# Designing a minibinder for a Klenkia marina UPF0311 protein

The target is UPF0311 protein SAMN03159343_0963 from Klenkia marina.

Target sequence: MSGPASAPGLVHRFSIRAEVGPYRRVGDVVGGVLQVIPITGGTVTGAGLDGEVLDGGADWAVFRPDGSVLVEARYQIRTAAGTIIDILNTGLAGRPADGEEVPSYFPTSPTFRTDVEEHRWLLDSLFLGWARVTPEATTIEVFEVLAPPA

Starting binder: DDDDDDDDDDEEVRRFARRLKRLLFEGKIKPDEMFKEAAEFAKTITSDDEFDVFADELSELVQEYAKEKGLYGLSIIFLFFLARVRFAFRRRR

Predicted starting complex, target first:
Amino acid sequence: MSGPASAPGLVHRFSIRAEVGPYRRVGDVVGGVLQVIPITGGTVTGAGLDGEVLDGGADWAVFRPDGSVLVEARYQIRTAAGTIIDILNTGLAGRPADGEEVPSYFPTSPTFRTDVEEHRWLLDSLFLGWARVTPEATTIEVFEVLAPPA
Amino acid sequence: DDDDDDDDDDEEVRRFARRLKRLLFEGKIKPDEMFKEAAEFAKTITSDDEFDVFADELSELVQEYAKEKGLYGLSIIFLFFLARVRFAFRRRR
């Protein structure tokens, strides 16, 4: 009875708190203004991935004329056990509502590369993220996509 | 003795930015209040040149404040703010 129209499940797995540095304006790149936002540190908690966000990554964010933003962040985390996980996280931030300074709609689609011997589950599933921006950091809650109920 | 009428609108924008910077750095307003003031001022902007000055002045102010406080996420919030306000400005024209 529940066919392909049933929604996939989502289960929360871990949280990323990414700290950023001063942005660099590239300019109007046809379709929006590109800002490159360094990712300089932070923390990761949950799912056996407790650790730190490494310096050296960035978000290539395109601020579109309608006020929405396409994000493309590339960075790494290092778990407490020393495992490096490479992250590419793309997403869409909706235009903030009148009177709001940050978007309430900010889903992302993170993908991961890491040593298959350490965290194969990151390689075997798709994930969704939900981002929030604060003055101190950007947080991303990461959910694993599960098959719809039978 | 000074200057022509063409600079009056830009000078209003620069004076607004200087006042806002002073209030923010002196702790008399918080970033949320600064954004609200800036949004209200932006409604009075009528030309592309005025808006460009507004954006530049506010960008400098926010990045200076973010650096001083170590709050670079505030600069990102500003970029969202600016995109929203620019969208509204373009629709008014």

All structures and outcomes here are predicted by computation, and none has been measured in an experiment.

## Trial 1

What happens when the binder's tyrosine 72, at the start of helix 4, becomes phenylalanine?

Prediction: The modelled interaction is about as strong as before. Both rings rest against the target's Val20, Gly21 and Pro22, so the hydroxyl seems dispensable. The starting design remains the running best.

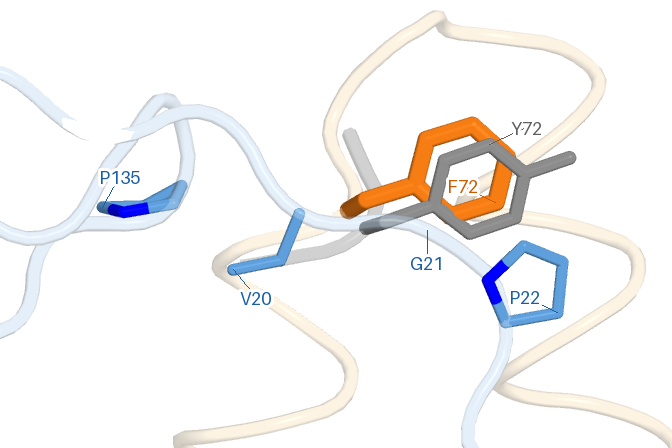
Tyrosine 72 to phenylalanine near target Val20, Gly21 and Pro22, with the old side chain gray, the new one orange and target residues blue. Here and below, any dashes link polar atoms that lie close in one sampled model; the text counts only contacts that most of the models share.

## Trial 2

How does mutating the binder's loop residue leucine 71 to glutamate affect binding?

Prediction: The mutation is predicted to be harmless, but is not kept. Leucine touches the target's Pro135 and Glu136. Glutamate still touches Pro135 and brings a like charge near Glu136, which a flexible loop may be able to accommodate.

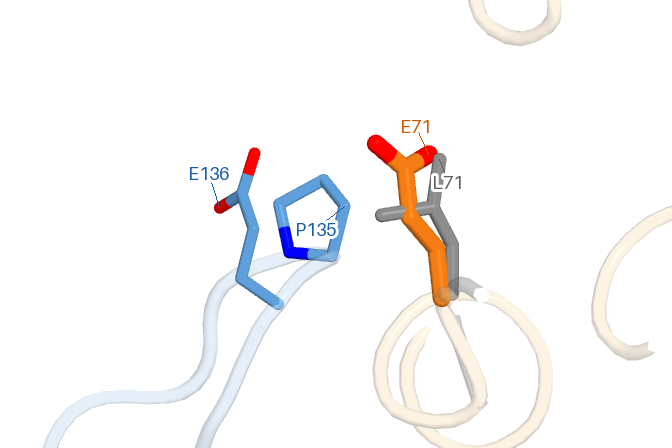
Leucine 71 to glutamate beside target Pro135 and Glu136.

## Trial 3

What follows from changing arginine 84 to tyrosine in the binder's helix 4?

Prediction: Modelled binding barely shifts, and arginine stays. It lies against the target's Pro96, hydrogen-bonds to the Glu100 backbone and forms a salt bridge with Glu101. Tyrosine instead meets Arg95 and hydrogen-bonds to Asp98, while binder Phe80 loses touch with Pro96. This target loop apparently offers interchangeable partners.

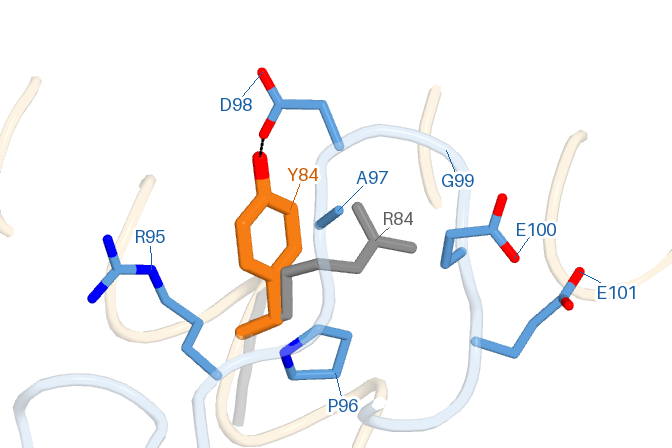
Arginine 84 to tyrosine along the target loop from Arg95 to Glu101.

## Trial 4

What is the effect of leucine 79 to histidine in the binder's helix 4?

Prediction: The modelled interaction gets weaker, so leucine is retained. Histidine keeps leucine's contacts with the target's Tyr23, Gln35 and Phe63 and adds a hydrogen bond to Tyr23, but binder Phe87 loses contact with target Asp66. A polar ring probably suits this largely aromatic patch less well than leucine does.

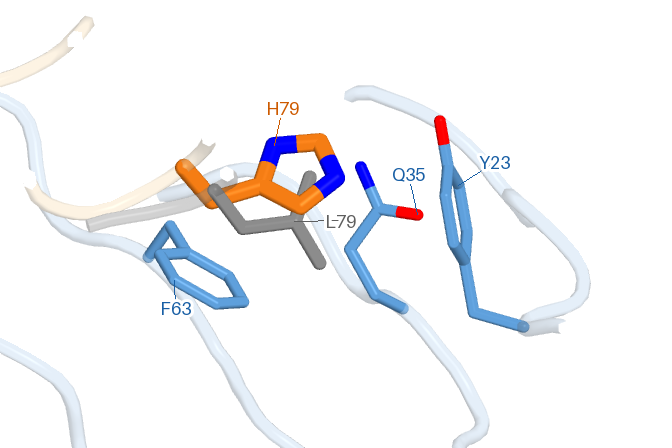
Leucine 79 to histidine among target Tyr23, Gln35 and Phe63.

## Trial 5

Does mutating phenylalanine 35 to leucine, in the binder's helix 2, make a difference?

Prediction: The design is predicted to bind about equally well, and the running best stands. Either side chain touches the target's Glu101, suggesting that no ring is needed. The binder's Asp32 also comes near that like-charged glutamate, with no evident net cost.

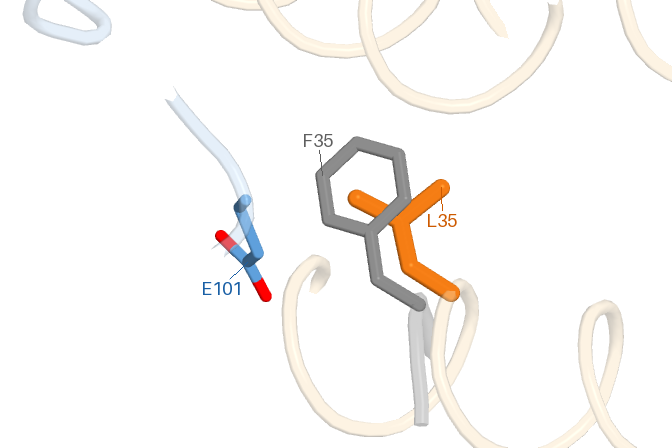
Phenylalanine 35 to leucine next to target Glu101.

## Trial 6

Near the end of the binder's helix 4, what does arginine 90 to glutamine do?

Prediction: The mutation is predicted to be neutral and is set aside. Both residues only graze the target's Pro65, so the positive charge seems to contribute little.

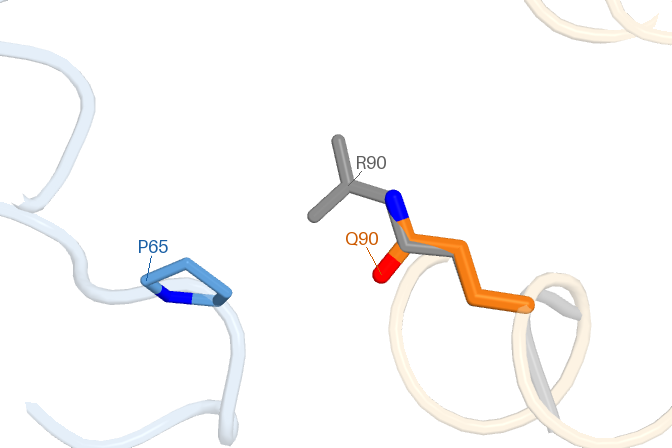
Arginine 90 to glutamine near target Pro65.

## Trial 7

How does the binder fare with arginine 90 to tyrosine?

Prediction: Modelled strength stays about level, and arginine remains. The faint contact with the target's Pro65 disappears, and the aromatic ring finds no lasting partner.

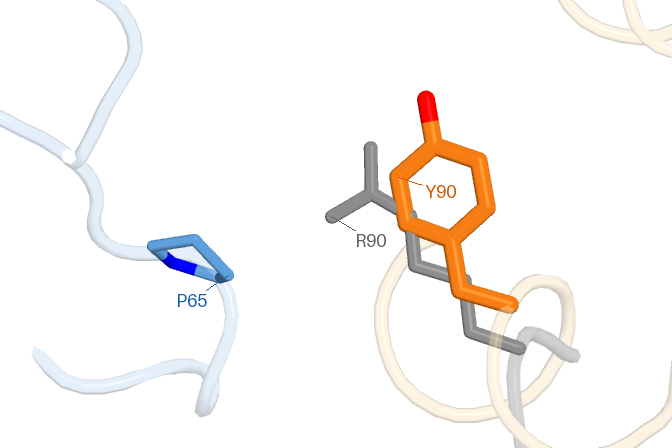
Arginine 90 to tyrosine, shown with target Pro65.

## Trial 8

What happens with glutamine 63 to asparagine in the binder's helix 3?

Prediction: The design is predicted to bind better and becomes the running best. Both amides touch and hydrogen-bond to the target's Tyr23, but binder Ile76 now reaches that ring too. Asparagine is one carbon shorter, which may let the binder settle more closely around the tyrosine.

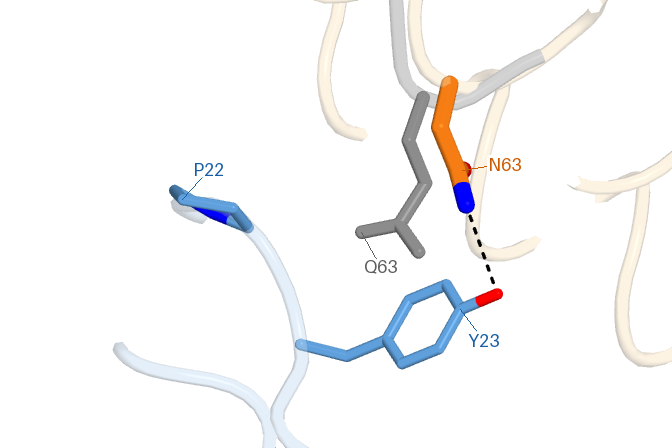
Glutamine 63 to asparagine beside target Pro22 and Tyr23.

## Trial 9

With Asn63 in place, what does the binder's arginine 90 to tryptophan mutation do?

Prediction: It leaves the modelled interaction much the same and is not adopted. Arginine brushes the target's Pro65, whereas tryptophan, for all its bulk, makes no steady contact with the target.

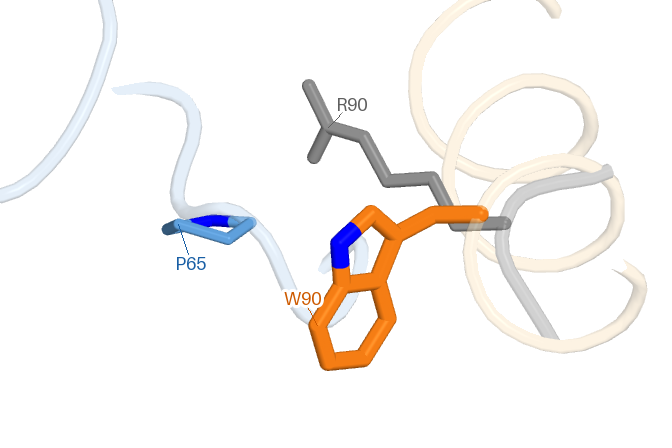
Arginine 90 to tryptophan, shown with target Pro65.

## Trial 10

What comes of reversing a binder charge with arginine 84 to aspartate?

Prediction: The reversal is predicted to be harmless, though it is not carried forward. In the running best, arginine touches the target's Arg95 and Pro96 and hydrogen-bonds to the Glu100 backbone. Aspartate keeps Pro96 and forms a salt bridge with Arg95.

Nearby, binder Phe80 trades target Pro96 for Phe106, binder Ala83 trades Gly67 for Phe63, and binder Ile77 loses Glu101. Gains and losses seem to balance.

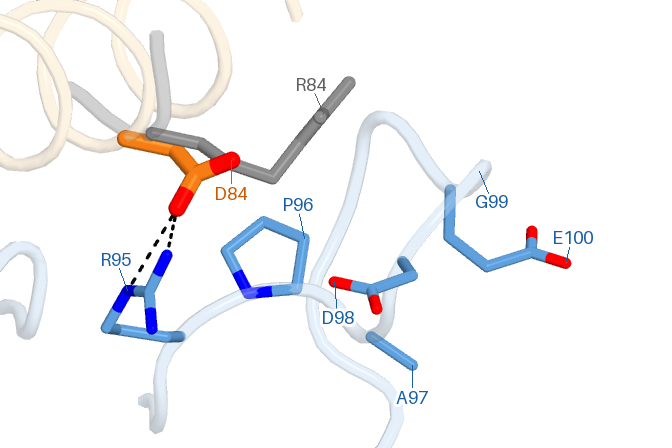
Arginine 84 to aspartate along the target loop from Arg95 to Glu100.

## Trial 11

How does the binder respond to leucine 79 to proline?

Prediction: The modelled interaction gets much weaker, and the mutation is dropped. Proline still touches the target's Tyr23, Gln35 and Phe63, and binder Ile76 gains Val20. However, binder Asn63 loses its hold on Tyr23, and the backbone hydrogen bond between binder Leu74 and target Pro135 breaks. Proline lacks the backbone NH that a helix relies on, so it probably distorts helix 4.

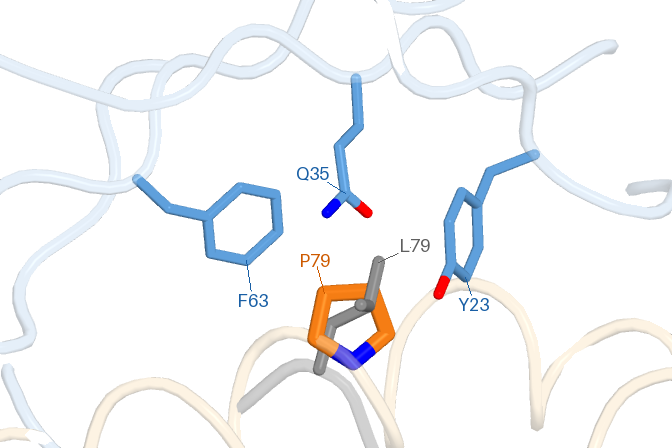
Leucine 79 to proline among target Tyr23, Gln35 and Phe63.

## Trial 12

What does arginine 90 to leucine mean for the binder?

Prediction: The design is predicted to bind neither better nor worse, so the running best is unchanged. Leucine gives up the glancing contact with the target's Pro65 and finds nothing for its hydrophobic side chain to rest on.

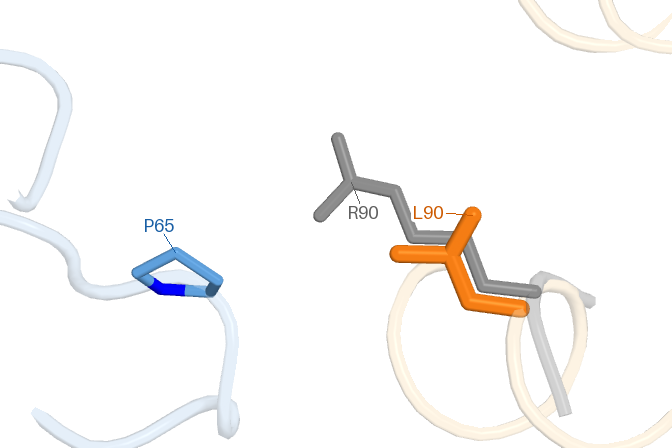
Arginine 90 to leucine, shown with target Pro65.

## Trial 13

What is the result of mutating the binder's arginine 90 to proline?

Prediction: This mutation is predicted to be very harmful and is discarded. Proline makes no steady target contact, but neither do tyrosine, tryptophan or leucine here. The difference lies further along the helix, where binder Leu74, Ile76 and Ala83 lose the target's Pro135, Tyr23 and Gly67, respectively. A backbone disturbance that shifts helix 4 is the likely cause.

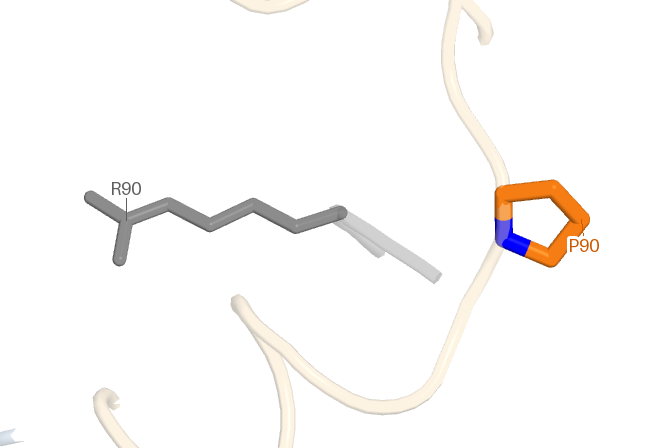
Arginine 90 to proline, with the old binder laid onto the new pose and no target residue near enough to draw.

## Trial 14

What happens when isoleucine 77, in the binder's helix 4, becomes arginine?

Prediction: The design is predicted to bind far worse, so isoleucine stays. It nestles against the target's Glu101, Val102, Val133, Thr134 and Pro135. Arginine forms a salt bridge with Glu101 but, of the rest, keeps only Val102. Binder Leu74, Ile76 and Arg84 also lose target Pro135, Tyr23 and Arg95, respectively. A charge pair seems a poor substitute for filling this mostly hydrophobic site.

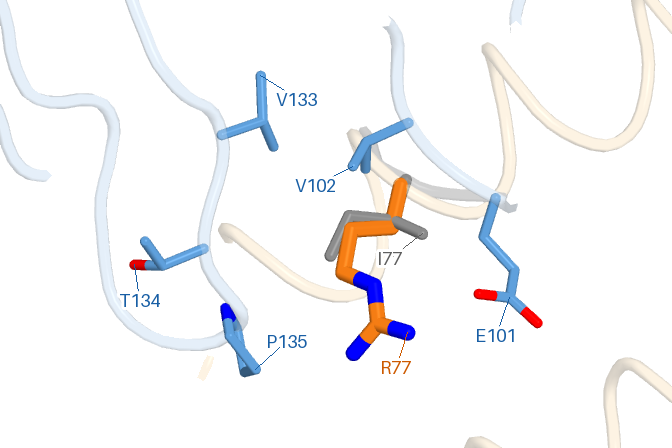
Isoleucine 77 to arginine near target Glu101, Val102, Val133, Thr134 and Pro135.

## Trial 15

Near the start of the binder's helix 4, what does glycine 73 to asparagine do?

Prediction: The modelled interaction gets stronger, making this the running best. Glycine offers only a backbone hydrogen bond to the target's Pro135. Asparagine hydrogen-bonds to Thr138 and to the backbones of Thr134 and Ala137, while resting against Pro135 and Ala137.

Binder Leu71 loses contact with target Pro135 and Glu136, and binder Leu74 loses its backbone bond to Pro135. The amide, able both to donate and to accept hydrogen bonds, appears to more than compensate.

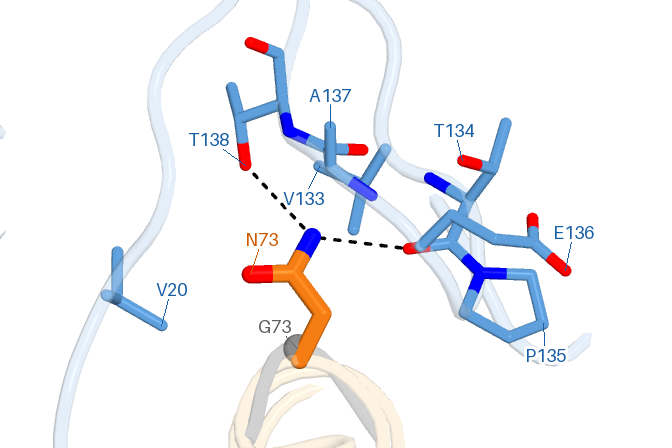
Glycine 73 to asparagine against the target segment from Val133 to Thr138.

## Trial 16

How does aspartate 32 to lysine, in the binder's helix 2, affect binding?

Prediction: The mutation is predicted to make little difference and is left out. Aspartate has no steady target contact, while lysine forms a salt bridge with the target's Glu101. Exposure to water may limit what that bridge is worth.

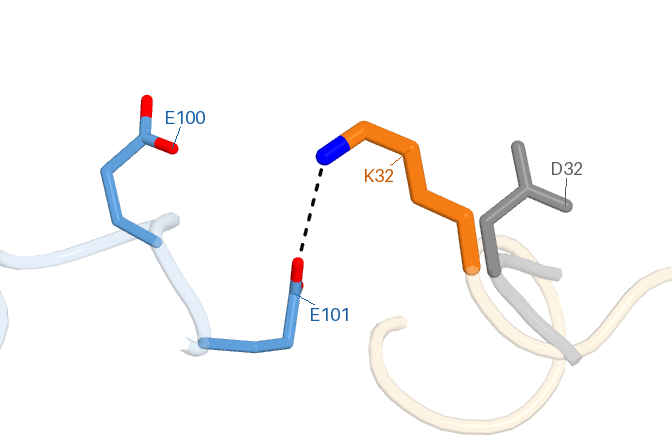
Aspartate 32 to lysine near target Glu100 and Glu101.

## The final design

The best design overall carries glutamine 63 to asparagine and glycine 73 to asparagine. It is predicted to bind better than the starting binder, and its interface is modelled with confidence.

Final binder: DDDDDDDDDDEEVRRFARRLKRLLFEGKIKPDEMFKEAAEFAKTITSDDEFDVFADELSELVNEYAKEKGLYNLSIIFLFFLARVRFAFRRRR

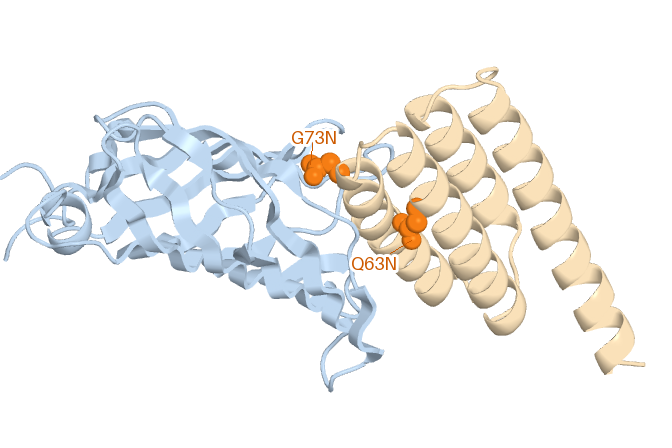
The final complex, with the target pale blue, the binder pale orange and side chains that differ from the start as orange spheres.

## What this target wants

The predictions favor an intact helix 4 presenting hydrophobic side chains: binder Ile77 against target Val102, Val133 and Pro135, and binder Leu79 against target Tyr23 and Phe63. The binder's Ile76, Phe80 and Phe87 also line the interface, though no trial mutates them.

Short amides are favored at binder position 63, bonding to target Tyr23, and position 73, bonding to the target's Thr134 to Thr138 turn. Binder positions 32, 35, 71, 72 and 84 tolerate the substitutions tried, as does 90 apart from proline.

The predictions argue against proline at binder positions 79 and 90, histidine at 79 and arginine at 77. None of the new salt bridges improves modelled binding, so close packing and well-placed hydrogen bonds look like the better guide.